Researcher: What is the target, and what are we starting from?

Modeller: The target is a Nudix hydrolase domain-containing protein from Bacillales; Nudix enzymes typically cleave nucleoside diphosphates linked to another group. The binder is a 65-residue minibinder. Its structures and the verdicts on it are all computed, and no affinity has been measured.

Target sequence: MIRKAVGAIIYQQDNYLLVYKSNINTTLGKQTISSAWDFVKGGVEARDADLESALLRELKEETGSTKYRIHKQFERLLSFEFEKSIQEKIGFEKQETTMFLVEFIGKISHLQPVDQEITRVRFVKKHTLVGTLSHDETKSYVSDLWSEL
Starting binder sequence: MVVLTLEEFRPILERQARKWGGGSPRFRLFDIAYIRSYMSPEDAEANERVFDEAEAEALRAEAAQ

Folding the sequences together gives this model.
Amino acid sequence: MIRKAVGAIIYQQDNYLLVYKSNINTTLGKQTISSAWDFVKGGVEARDADLESALLRELKEETGSTKYRIHKQFERLLSFEFEKSIQEKIGFEKQETTMFLVEFIGKISHLQPVDQEITRVRFVKKHTLVGTLSHDETKSYVSDLWSEL
Amino acid sequence: MVVLTLEEFRPILERQARKWGGGSPRFRLFDIAYIRSYMSPEDAEANERVFDEAEAEALRAEAAQ
């Protein structure tokens, strides 16, 4: 099986928005488990009219803002594949994410993580983007699309 | 290094499920593997029992449908 998602490469001028995943609050108080910088991504729900509507909903949920302009949908999907032994164990091969180029047209000071325990937001310069991203598949994806950013 | 109980892991798994649109119990297997993939190798190894317990729980829930 393949899990489907939508995601955004978000920019303002030469700065690119990343979110911080996997901050964990347990019954023993706040703890941080291993964390990762990634793009805004999320699932598509039955109530979503289309992929762009799903993406705008995710952007608001993750960043607290609606001030976005979707410029294009990239032709290449971002694939995250599990190791083969894990694929066989769980019955899922990968997640395929439809990615969009999105401009943030609001004020950076108005952005806030909506889920403070899971997500933080950070703009980074284009030239540090690949080095900041945590997952190798995402780094390769960005490197392949570099001229389109 | 963080070692979780199943009780501590369930809220994490529930937040993951909400973010990705939920679904049937079989999607929990995906969610568990996804969370594991963002852990360091040391943390993932230390929590292998919790992952196995959560997977077994999801498989039982799927079989009961």

Researcher: What does the site look like?

Modeller: It mixes greasy and charged patches. The target offers Ile24, Ile33, Phe80, Phe82, Ile90 and Phe92 for packing, with Arg3 and Lys89 as positive charges and Glu58 and Glu62 as negative ones. In the starting model, the binder's helix 1 runs from Thr26 to the glutamates, and helix 2 covers the phenylalanines.

Researcher: The first candidate carries G21K and D52Y. Is it likely to be harmful to binding?

Modeller: Binder Gly21, in helix 1, sits loosely near target Glu45, and Asp52, in helix 3, is loosely near target Lys89. The prediction is yes, likely harmful, and by a large margin, so the starting design stays. The model finds no trustworthy placement for either new side chain. One possible factor is that D52Y gives up a negative charge near a lysine.

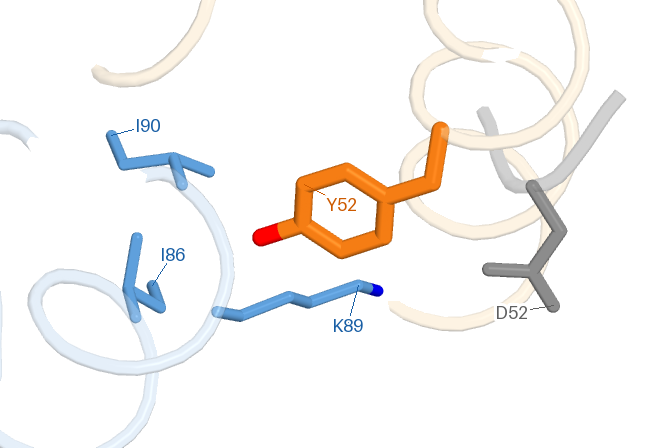
D52Y beside the target's Ile86, Lys89 and Ile90, with the old side chain in gray, the new one in orange and the target's residues in blue. In every panel, a dashed line is a polar contact in that particular model; some don't hold up in repeat predictions, and the text doesn't count them.

Researcher: Next come K19P, G21D, F27L and E48V together. How should this candidate rank against the best design so far?

Modeller: Lys19, in helix 1, does the most here: its side chain hydrogen-bonds to the backbone of target Lys41 and forms salt bridges with Glu58 and Glu62, while its own backbone pairs with that of Gly43. Phe27, in helix 2, packs against Arg3 and Phe92. Gly21 is only near Glu45, and Glu48 has no steady contact. The candidate is predicted to rank far below the reference, with no reliable pose. K19P probably matters, since proline has no charge to offer the two glutamates, but four changes came at once.

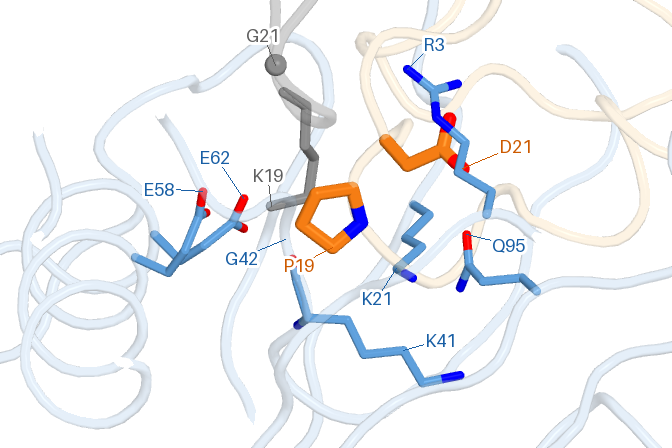
K19P and G21D near the target's Lys41, Gly42, Glu58 and Glu62.

Researcher: Now R18F with D31T. Better, worse or tie?

Modeller: Arg18, in helix 1, sits near target Glu45 without a firm contact. Asp31, in helix 2, makes a salt bridge with target Arg3. The predicted tag is worse, by a lot, and the best design so far is unchanged. Neither new residue gets a dependable position. Threonine carries no charge, so a likely loss is the attraction to Arg3.

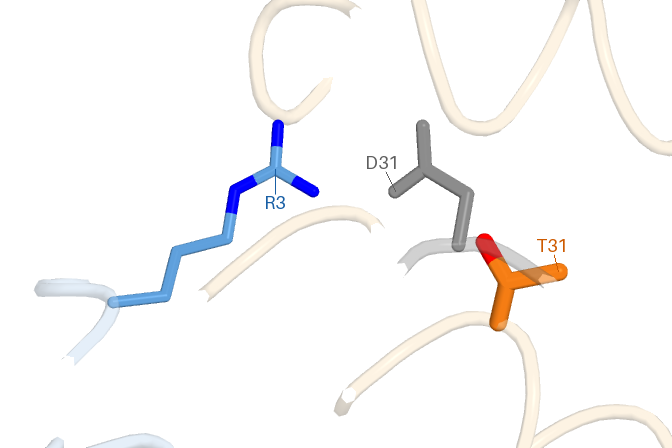
D31T facing the target's Arg3.

Researcher: Take K19Q, R26M, F30N and R36A. Is that combination likely to be harmful?

Modeller: Lys19 holds the contacts already described. Arg26 packs on target Met1 and Phe92, and Phe30 on Arg3, Phe82, Phe92, Lys94 and Gln95. Arg36 lies near Lys89, a like charge. The prediction is yes, strongly harmful, and the interface is not modelled with confidence. Removing the Arg36 charge might have eased some repulsion, but any such gain doesn't show. F30N, which puts a small polar group where an aromatic ring had packed, is one plausible cause among the four.

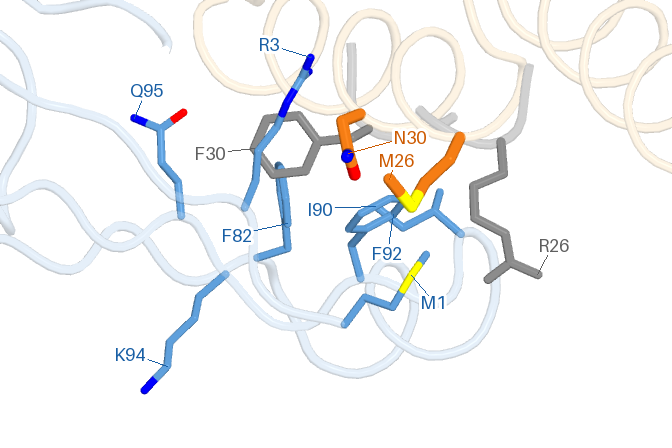
F30N and R26M near the target's Met1, Arg3, Phe82 and Phe92.

Researcher: The next candidate has W20Y and Y38R. Where does it rank?

Modeller: Trp20, at the end of helix 1, packs on target Arg3, Ala5, Lys41, Gly42 and Gln95. Tyr38, at the end of helix 2, packs on target Ala36 and hydrogen-bonds to target Asp38. The pair is predicted to rank far above the reference, so both changes are carried forward.

Tyr20 keeps most of the old surface, swapping Lys41 for Gly43. Arg38 now packs on Phe80 and His135, hydrogen-bonds to His135 and forms a salt bridge with Glu137. Elsewhere, Ile12 moves from Ile24 to Asn23, and Lys19 loses its bonds to Lys41 and Glu58. The new opposite-charge pairing at Glu137 probably helps, though the two changes can't be separated.

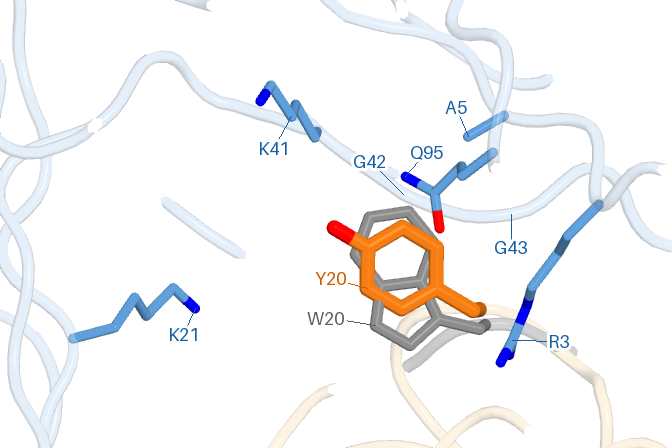
W20Y against the target's Arg3, Ala5, Gly42, Gly43 and Gln95.

Researcher: On that design, try F30M and Y34N. Better, worse or tie?

Modeller: Phe30 packs on Arg3, Phe82, Phe92, Lys94 and Gln95, and Tyr34, one helical turn on, packs on Phe80 and Phe82. The predicted tag is worse, by a wide margin, so both original residues stay.

This time the pose can be read. Met30 keeps only Phe82 and Phe92. Asn34 keeps Phe82 and gains a hydrogen bond to Gln95, but loses Phe80. Around them, Tyr20 loses Gln95, Ala33 loses Ile90 and Arg38 loses its packing on Phe80, against small gains by Phe27, Ser37 and Glu55. The likely reason is that two aromatic rings have been lost from a phenylalanine-rich patch.

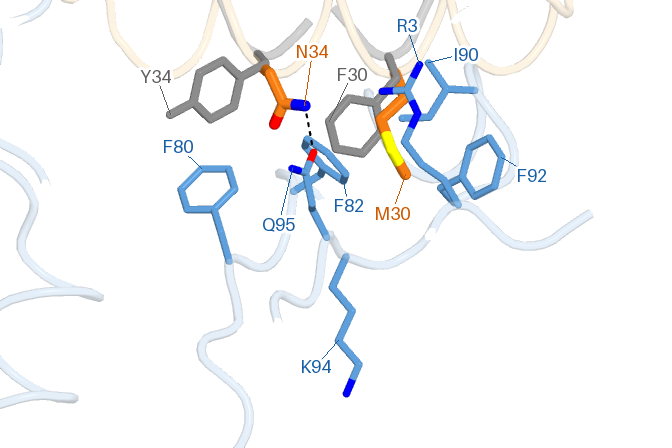
F30M and Y34N over the target's Phe80, Phe82, Phe92 and Gln95.

Researcher: What about Y20F, D31N, A33P and E55D? Likely harmful?

Modeller: Tyr20 packs on Arg3, Ala5, Gly42, Gly43 and Gln95. Asp31 pairs with Arg3, Ala33 packs on Phe82 and Ile90, and Glu55, in helix 3, pairs with Lys89. The prediction is yes, strongly harmful, with no dependable interface. D31N removes the charge that faced Arg3, which may contribute; the other three can't be ruled in or out.

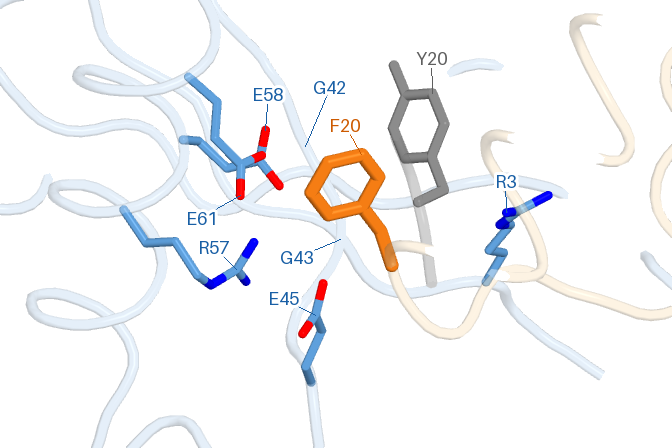
Y20F near the target's Arg3, Gly42 and Gly43.

Researcher: And E8D with Y20H, ranked against the best design so far?

Modeller: Glu8, early in helix 1, packs on Thr26, and its side chain hydrogen-bonds to the backbone of Thr27. Tyr20 has the contacts just listed. The pair is predicted to rank far below the reference, and neither residue is placed reliably. Aspartate keeps the charge but is shorter, so it may not reach as far. Histidine is a smaller, more polar ring than tyrosine. Either could matter.

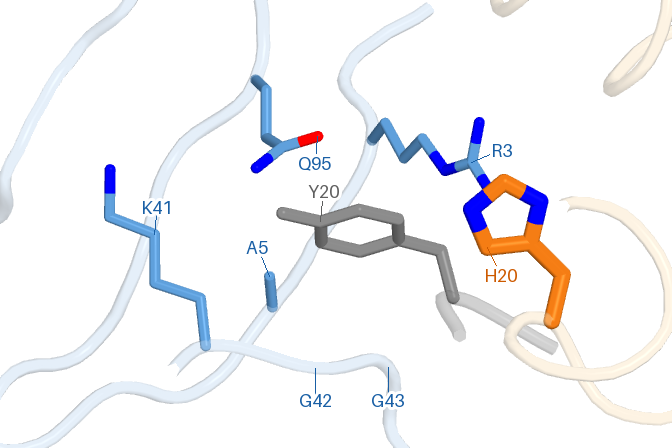
Y20H near the target's Arg3, Ala5, Gly42 and Gln95.

Researcher: Now I12F plus A33G. Which tag?

Modeller: Ile12, in helix 1, packs on Asn23, and Ala33 on Phe82 and Ile90. The predicted tag is better, a plain gain, and both changes are kept.

Phe12 packs on Asn23 and Ile24. Gly33 leaves only loose proximity to Phe82, Ile86 and Ile90. Nearby, Leu4 and Phe9 reach Ile24, and Arg15 gains a hydrogen bond to Gln116, while Tyr20 drops Gln95. A larger greasy side chain at 12 probably suits the Ile24 area; whether the glycine helps or is merely tolerated is unclear.

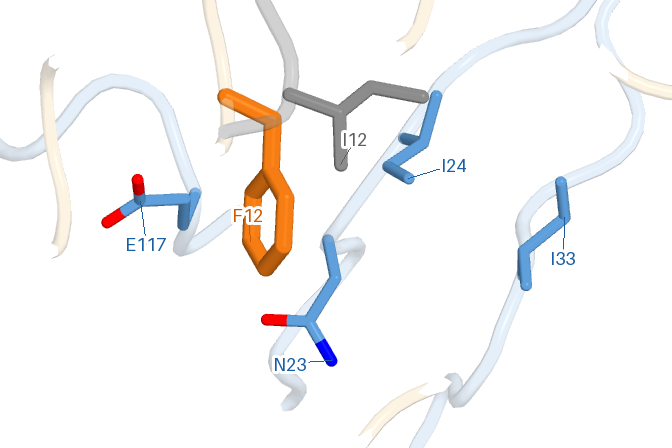
I12F beside the target's Asn23, Ile24 and Ile33.

Researcher: Then R15L and D31F. Is this pair likely to be harmful?

Modeller: Arg15 packs on and hydrogen-bonds to Gln116, and Asp31 holds its salt bridge with Arg3. The prediction is yes, harmful by a large margin, and the pose can't be trusted. Both replacements are greasy side chains that can't make the polar contacts they replace, which is the probable reason.

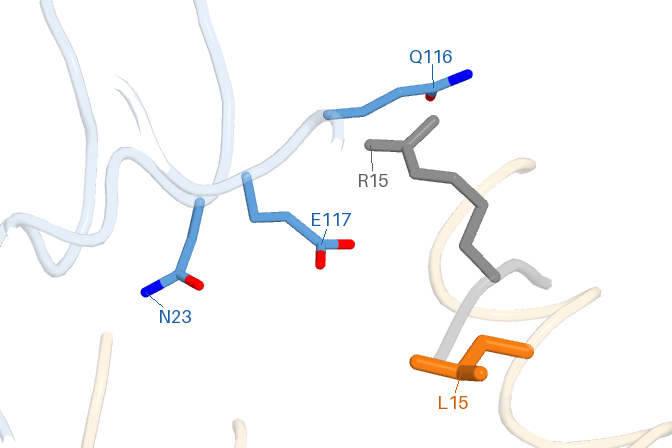
R15L near the target's Asn23, Gln116 and Glu117.

Researcher: How would V2S, E8N, R15I and G33N rank together?

Modeller: Val2, in the leading loop, packs on Ile33. Glu8 contacts Thr26 and the backbone of Thr27, Arg15 contacts Gln116, and Gly33 sits loosely by Phe82, Ile86 and Ile90. The candidate is predicted to rank far below the reference, without a settled interface. V2S and G33N both put polar groups beside greasy target residues, a plausible but unisolated cause.

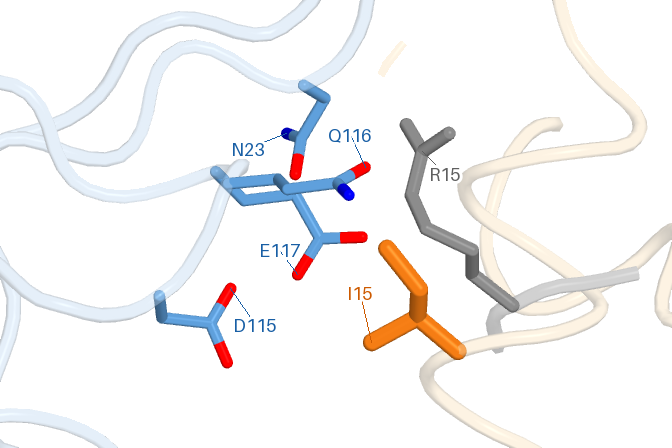
R15I near the target's Asp115, Gln116 and Glu117.

Researcher: Y20E and E55Y: better, worse or tie?

Modeller: Tyr20 now packs on Arg3, Ala5, Gly42 and Gly43, and Glu55 is loosely near Lys89. The predicted tag is worse, again by a lot, and no confident placement emerges. Glutamate could in principle attract Arg3, but it gives up the aromatic ring, and E55Y removes a negative charge near a lysine. Which matters more is open.

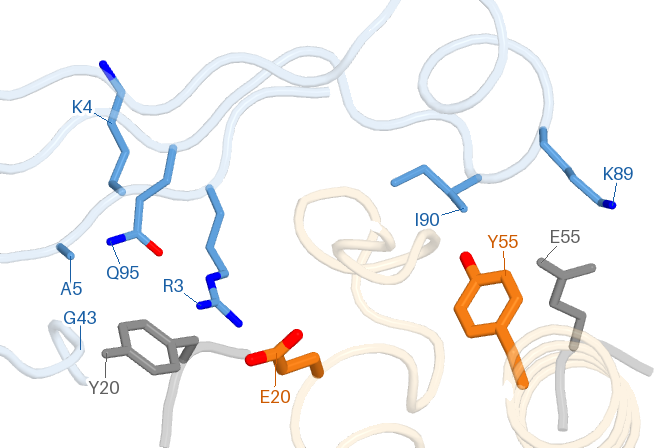
Y20E and E55Y near the target's Arg3, Ala5, Gly43 and Lys89.

Researcher: The next candidate combines L4F, R26Y, G33A and E48R. Likely harmful?

Modeller: Leu4, in the loop, packs on Ile24 and Ile33. Arg26 packs on Met1, Gly33 makes only loose contacts, and Glu48 touches nothing steadily. The prediction is no, likely beneficial, a plain improvement, and all four changes are adopted.

Phe4 keeps both isoleucines. Tyr26 packs on Met1 and Phe92, and its side chain hydrogen-bonds to the backbone of Ile90. Ala33 packs on Phe82 again, and Arg48 still has no steady contact. Phe12 exchanges Asn23 for Ser22 and Ile33, Phe9 trades Ile24 for Ile33, and Met39 lets go of Ile33. Tyr26 looks like the clearest gain, combining a ring with a polar group, though the changes arrived together.

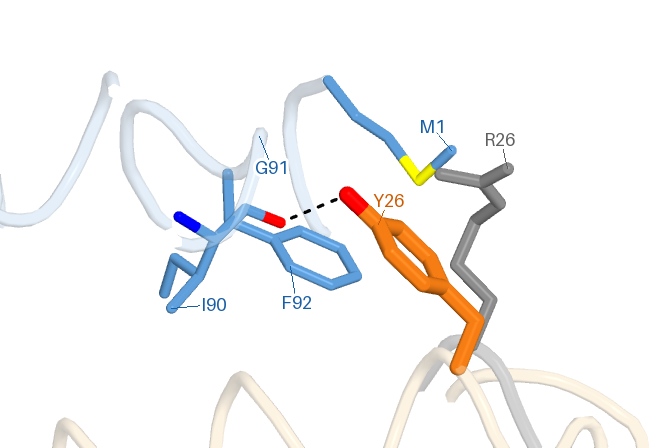
R26Y at the target's Met1, Ile90 and Phe92.

Researcher: From there, E8M, K19R, A33K and I35L. Where does it rank?

Modeller: Glu8 packs on Thr26, Ala33 on Phe82 and Ile35 on Ile33. Lys19 packs on Gly42 and now has salt bridges with Glu62, Asp115 and Glu117. The candidate is predicted to rank far below the reference, with no reliable pose. K19R keeps the positive charge, so charge alone doesn't explain the result. A33K, which sets a charge beside Phe82, is a possible cause.

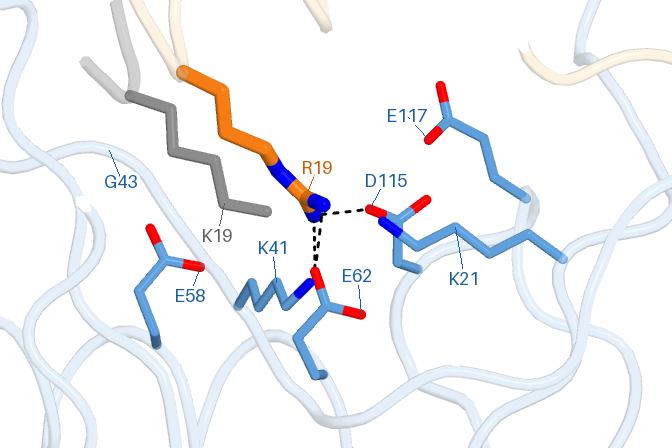
K19R among the target's Glu58, Glu62, Asp115 and Glu117.

Researcher: Y26R with F27M: which tag?

Modeller: Tyr26 has the contacts just described, and Phe27 packs on Met1, Arg3 and Phe92. The predicted tag is worse, by a large margin, so both residues stay as they were.

The surprise is how much survives. Arg26 still packs on Met1 and Phe92, adds Ile90 and keeps the hydrogen bond to its backbone; Met27 loses only Met1. Farther off, Phe12 loses Glu117, Arg15 its hydrogen bond to Gln116, and Val2 swaps Ile33 for Gln31. Losing two aromatic rings may matter, but the contacts don't fully account for so large a drop.

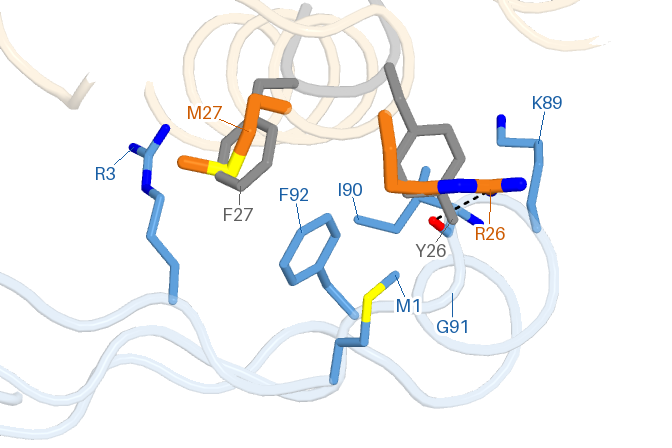
Y26R and F27M near the target's Met1, Arg3, Ile90 and Phe92.

Researcher: Does Y26F with F30Q look harmful?

Modeller: Tyr26 uses its side chain to hydrogen-bond to the Ile90 backbone, and Phe30 spans Arg3, Phe82, Phe92, Lys94 and Gln95. The prediction is yes, strongly harmful, with the interface left unresolved. Phenylalanine keeps the ring but can't make that hydrogen bond, and glutamine puts polarity among phenylalanines. Either or both may contribute.

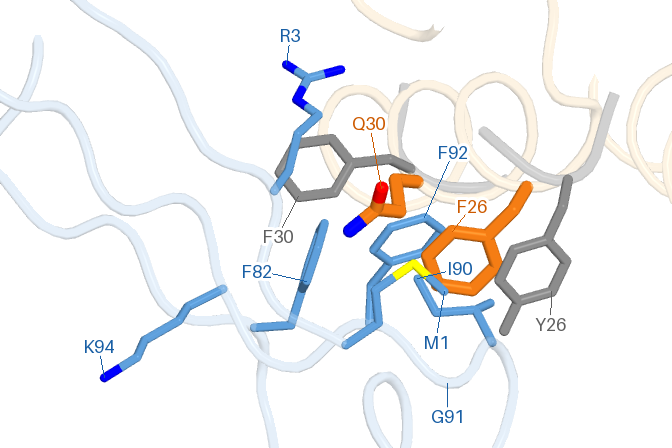
F30Q and Y26F near the target's Met1, Phe82, Ile90 and Phe92.

Researcher: How would E8R, Y26H, F30M and Y34R rank?

Modeller: Glu8 packs on Thr26, and Tyr26 and Phe30 are as before. Tyr34 packs on Phe80 and Phe82 and hydrogen-bonds to His135. The group is predicted to rank far below the reference, and none of the four is placed with confidence. Y34R swaps a ring for a charge beside two phenylalanines, a likely but unproven contributor.

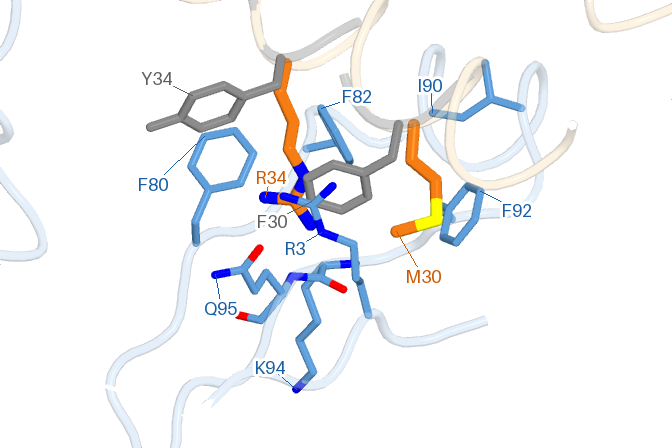
F30M and Y34R over the target's Phe80, Phe82 and Phe92.

Researcher: And F12L, K19R, Y26W and R38I: better, worse or tie?

Modeller: Phe12 packs on Ser22, Ile24, Ile33 and Glu117. Lys19 and Tyr26 keep their roles, and Arg38 packs on Phe80 and His135 and pairs with Glu137. The predicted tag is worse, by a lot, and the model commits to no pose. R38I gives up the charge that faced Glu137, which probably hurts, but the other three remain possible causes.

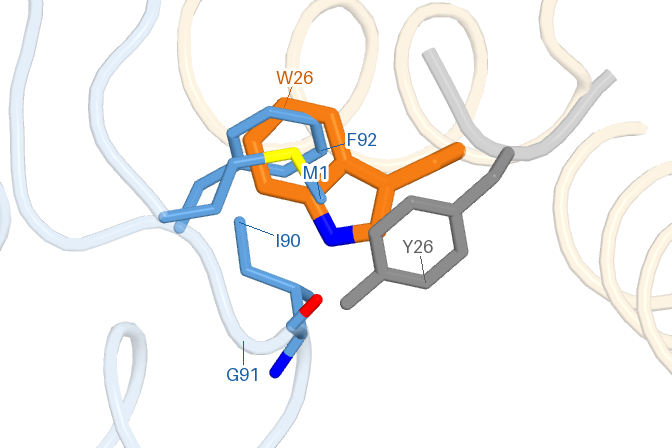
Y26W near the target's Met1, Ile90 and Phe92.

Researcher: Consider Y20F, F30Y, A33T and Y34I. Likely harmful?

Modeller: Tyr20 packs on Arg3, Ala5, Gly42 and Gly43, Phe30 on its five neighbours and Ala33 on Phe82. Tyr34 covers Phe80 and Phe82 and bonds to His135. The prediction is yes, harmful by a wide margin, with no trustworthy interface. Isoleucine has neither the ring nor the hydroxyl of Tyr34, so Y34I is one reasonable suspect among four.

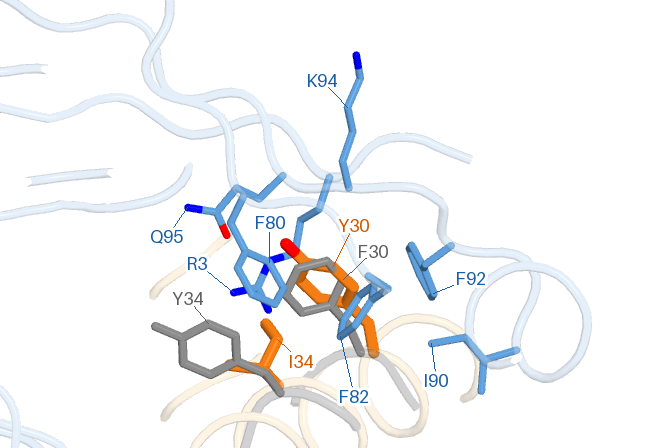
F30Y and Y34I near the target's Phe80, Phe82, Phe92 and Lys94.

Researcher: So which design ends up best?

Modeller: The one carrying L4F, I12F, W20Y, R26Y, Y38R and E48R; position 33 is back to its original alanine. It is predicted to be far better than the start, with a confidently modelled interface.

Final binder sequence: MVVFTLEEFRPFLERQARKYGGGSPYFRLFDIAYIRSRMSPEDAEANRRVFDEAEAEALRAEAAQ

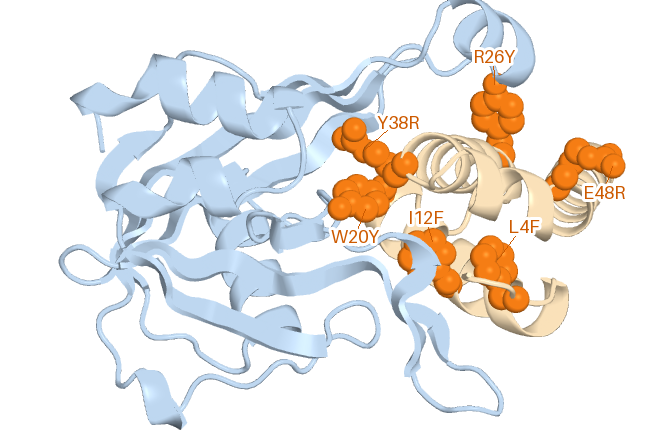
The whole final complex, with the target in pale blue, the binder in pale orange and the side chains that differ from the start as orange spheres.

Researcher: What does this target want from a binder?

Modeller: The predictions favor aromatic side chains on helix 2. Phe27, Phe30 and Tyr34 cover the target's Phe80, Phe82 and Phe92, and every replacement tried there sat in a losing candidate. Tyrosine is favored at 26, where it packs and also hydrogen-bonds to the Ile90 backbone, and at 20, beside Arg3 and the glycines. Greasy residues at 2, 4, 9 and 12 suit Ile24 and Ile33, with phenylalanine now at 4 and 12.

Charge should be matched to its partner: Asp31 to Arg3, Arg38 to Glu137, Glu55 to Lys89, and Lys19 to Glu62, Asp115 and Glu117. Even arginine at 19 appeared only in losing groups, so lysine is the safer choice. Arg15 is worth keeping for Gln116, and Glu8 for its place at Thr26. At 33, small side chains are favored: alanine and glycine both appear in winning designs, while proline, asparagine, lysine and threonine appear only in losing ones.

What to avoid is polar or charged groups against the phenylalanine patch, and greasy replacements for residues in salt bridges. The doubt is that every candidate combined changes, so these are patterns across groups, not proof for any single residue. Position 48 touches nothing steadily, so its arginine teaches little.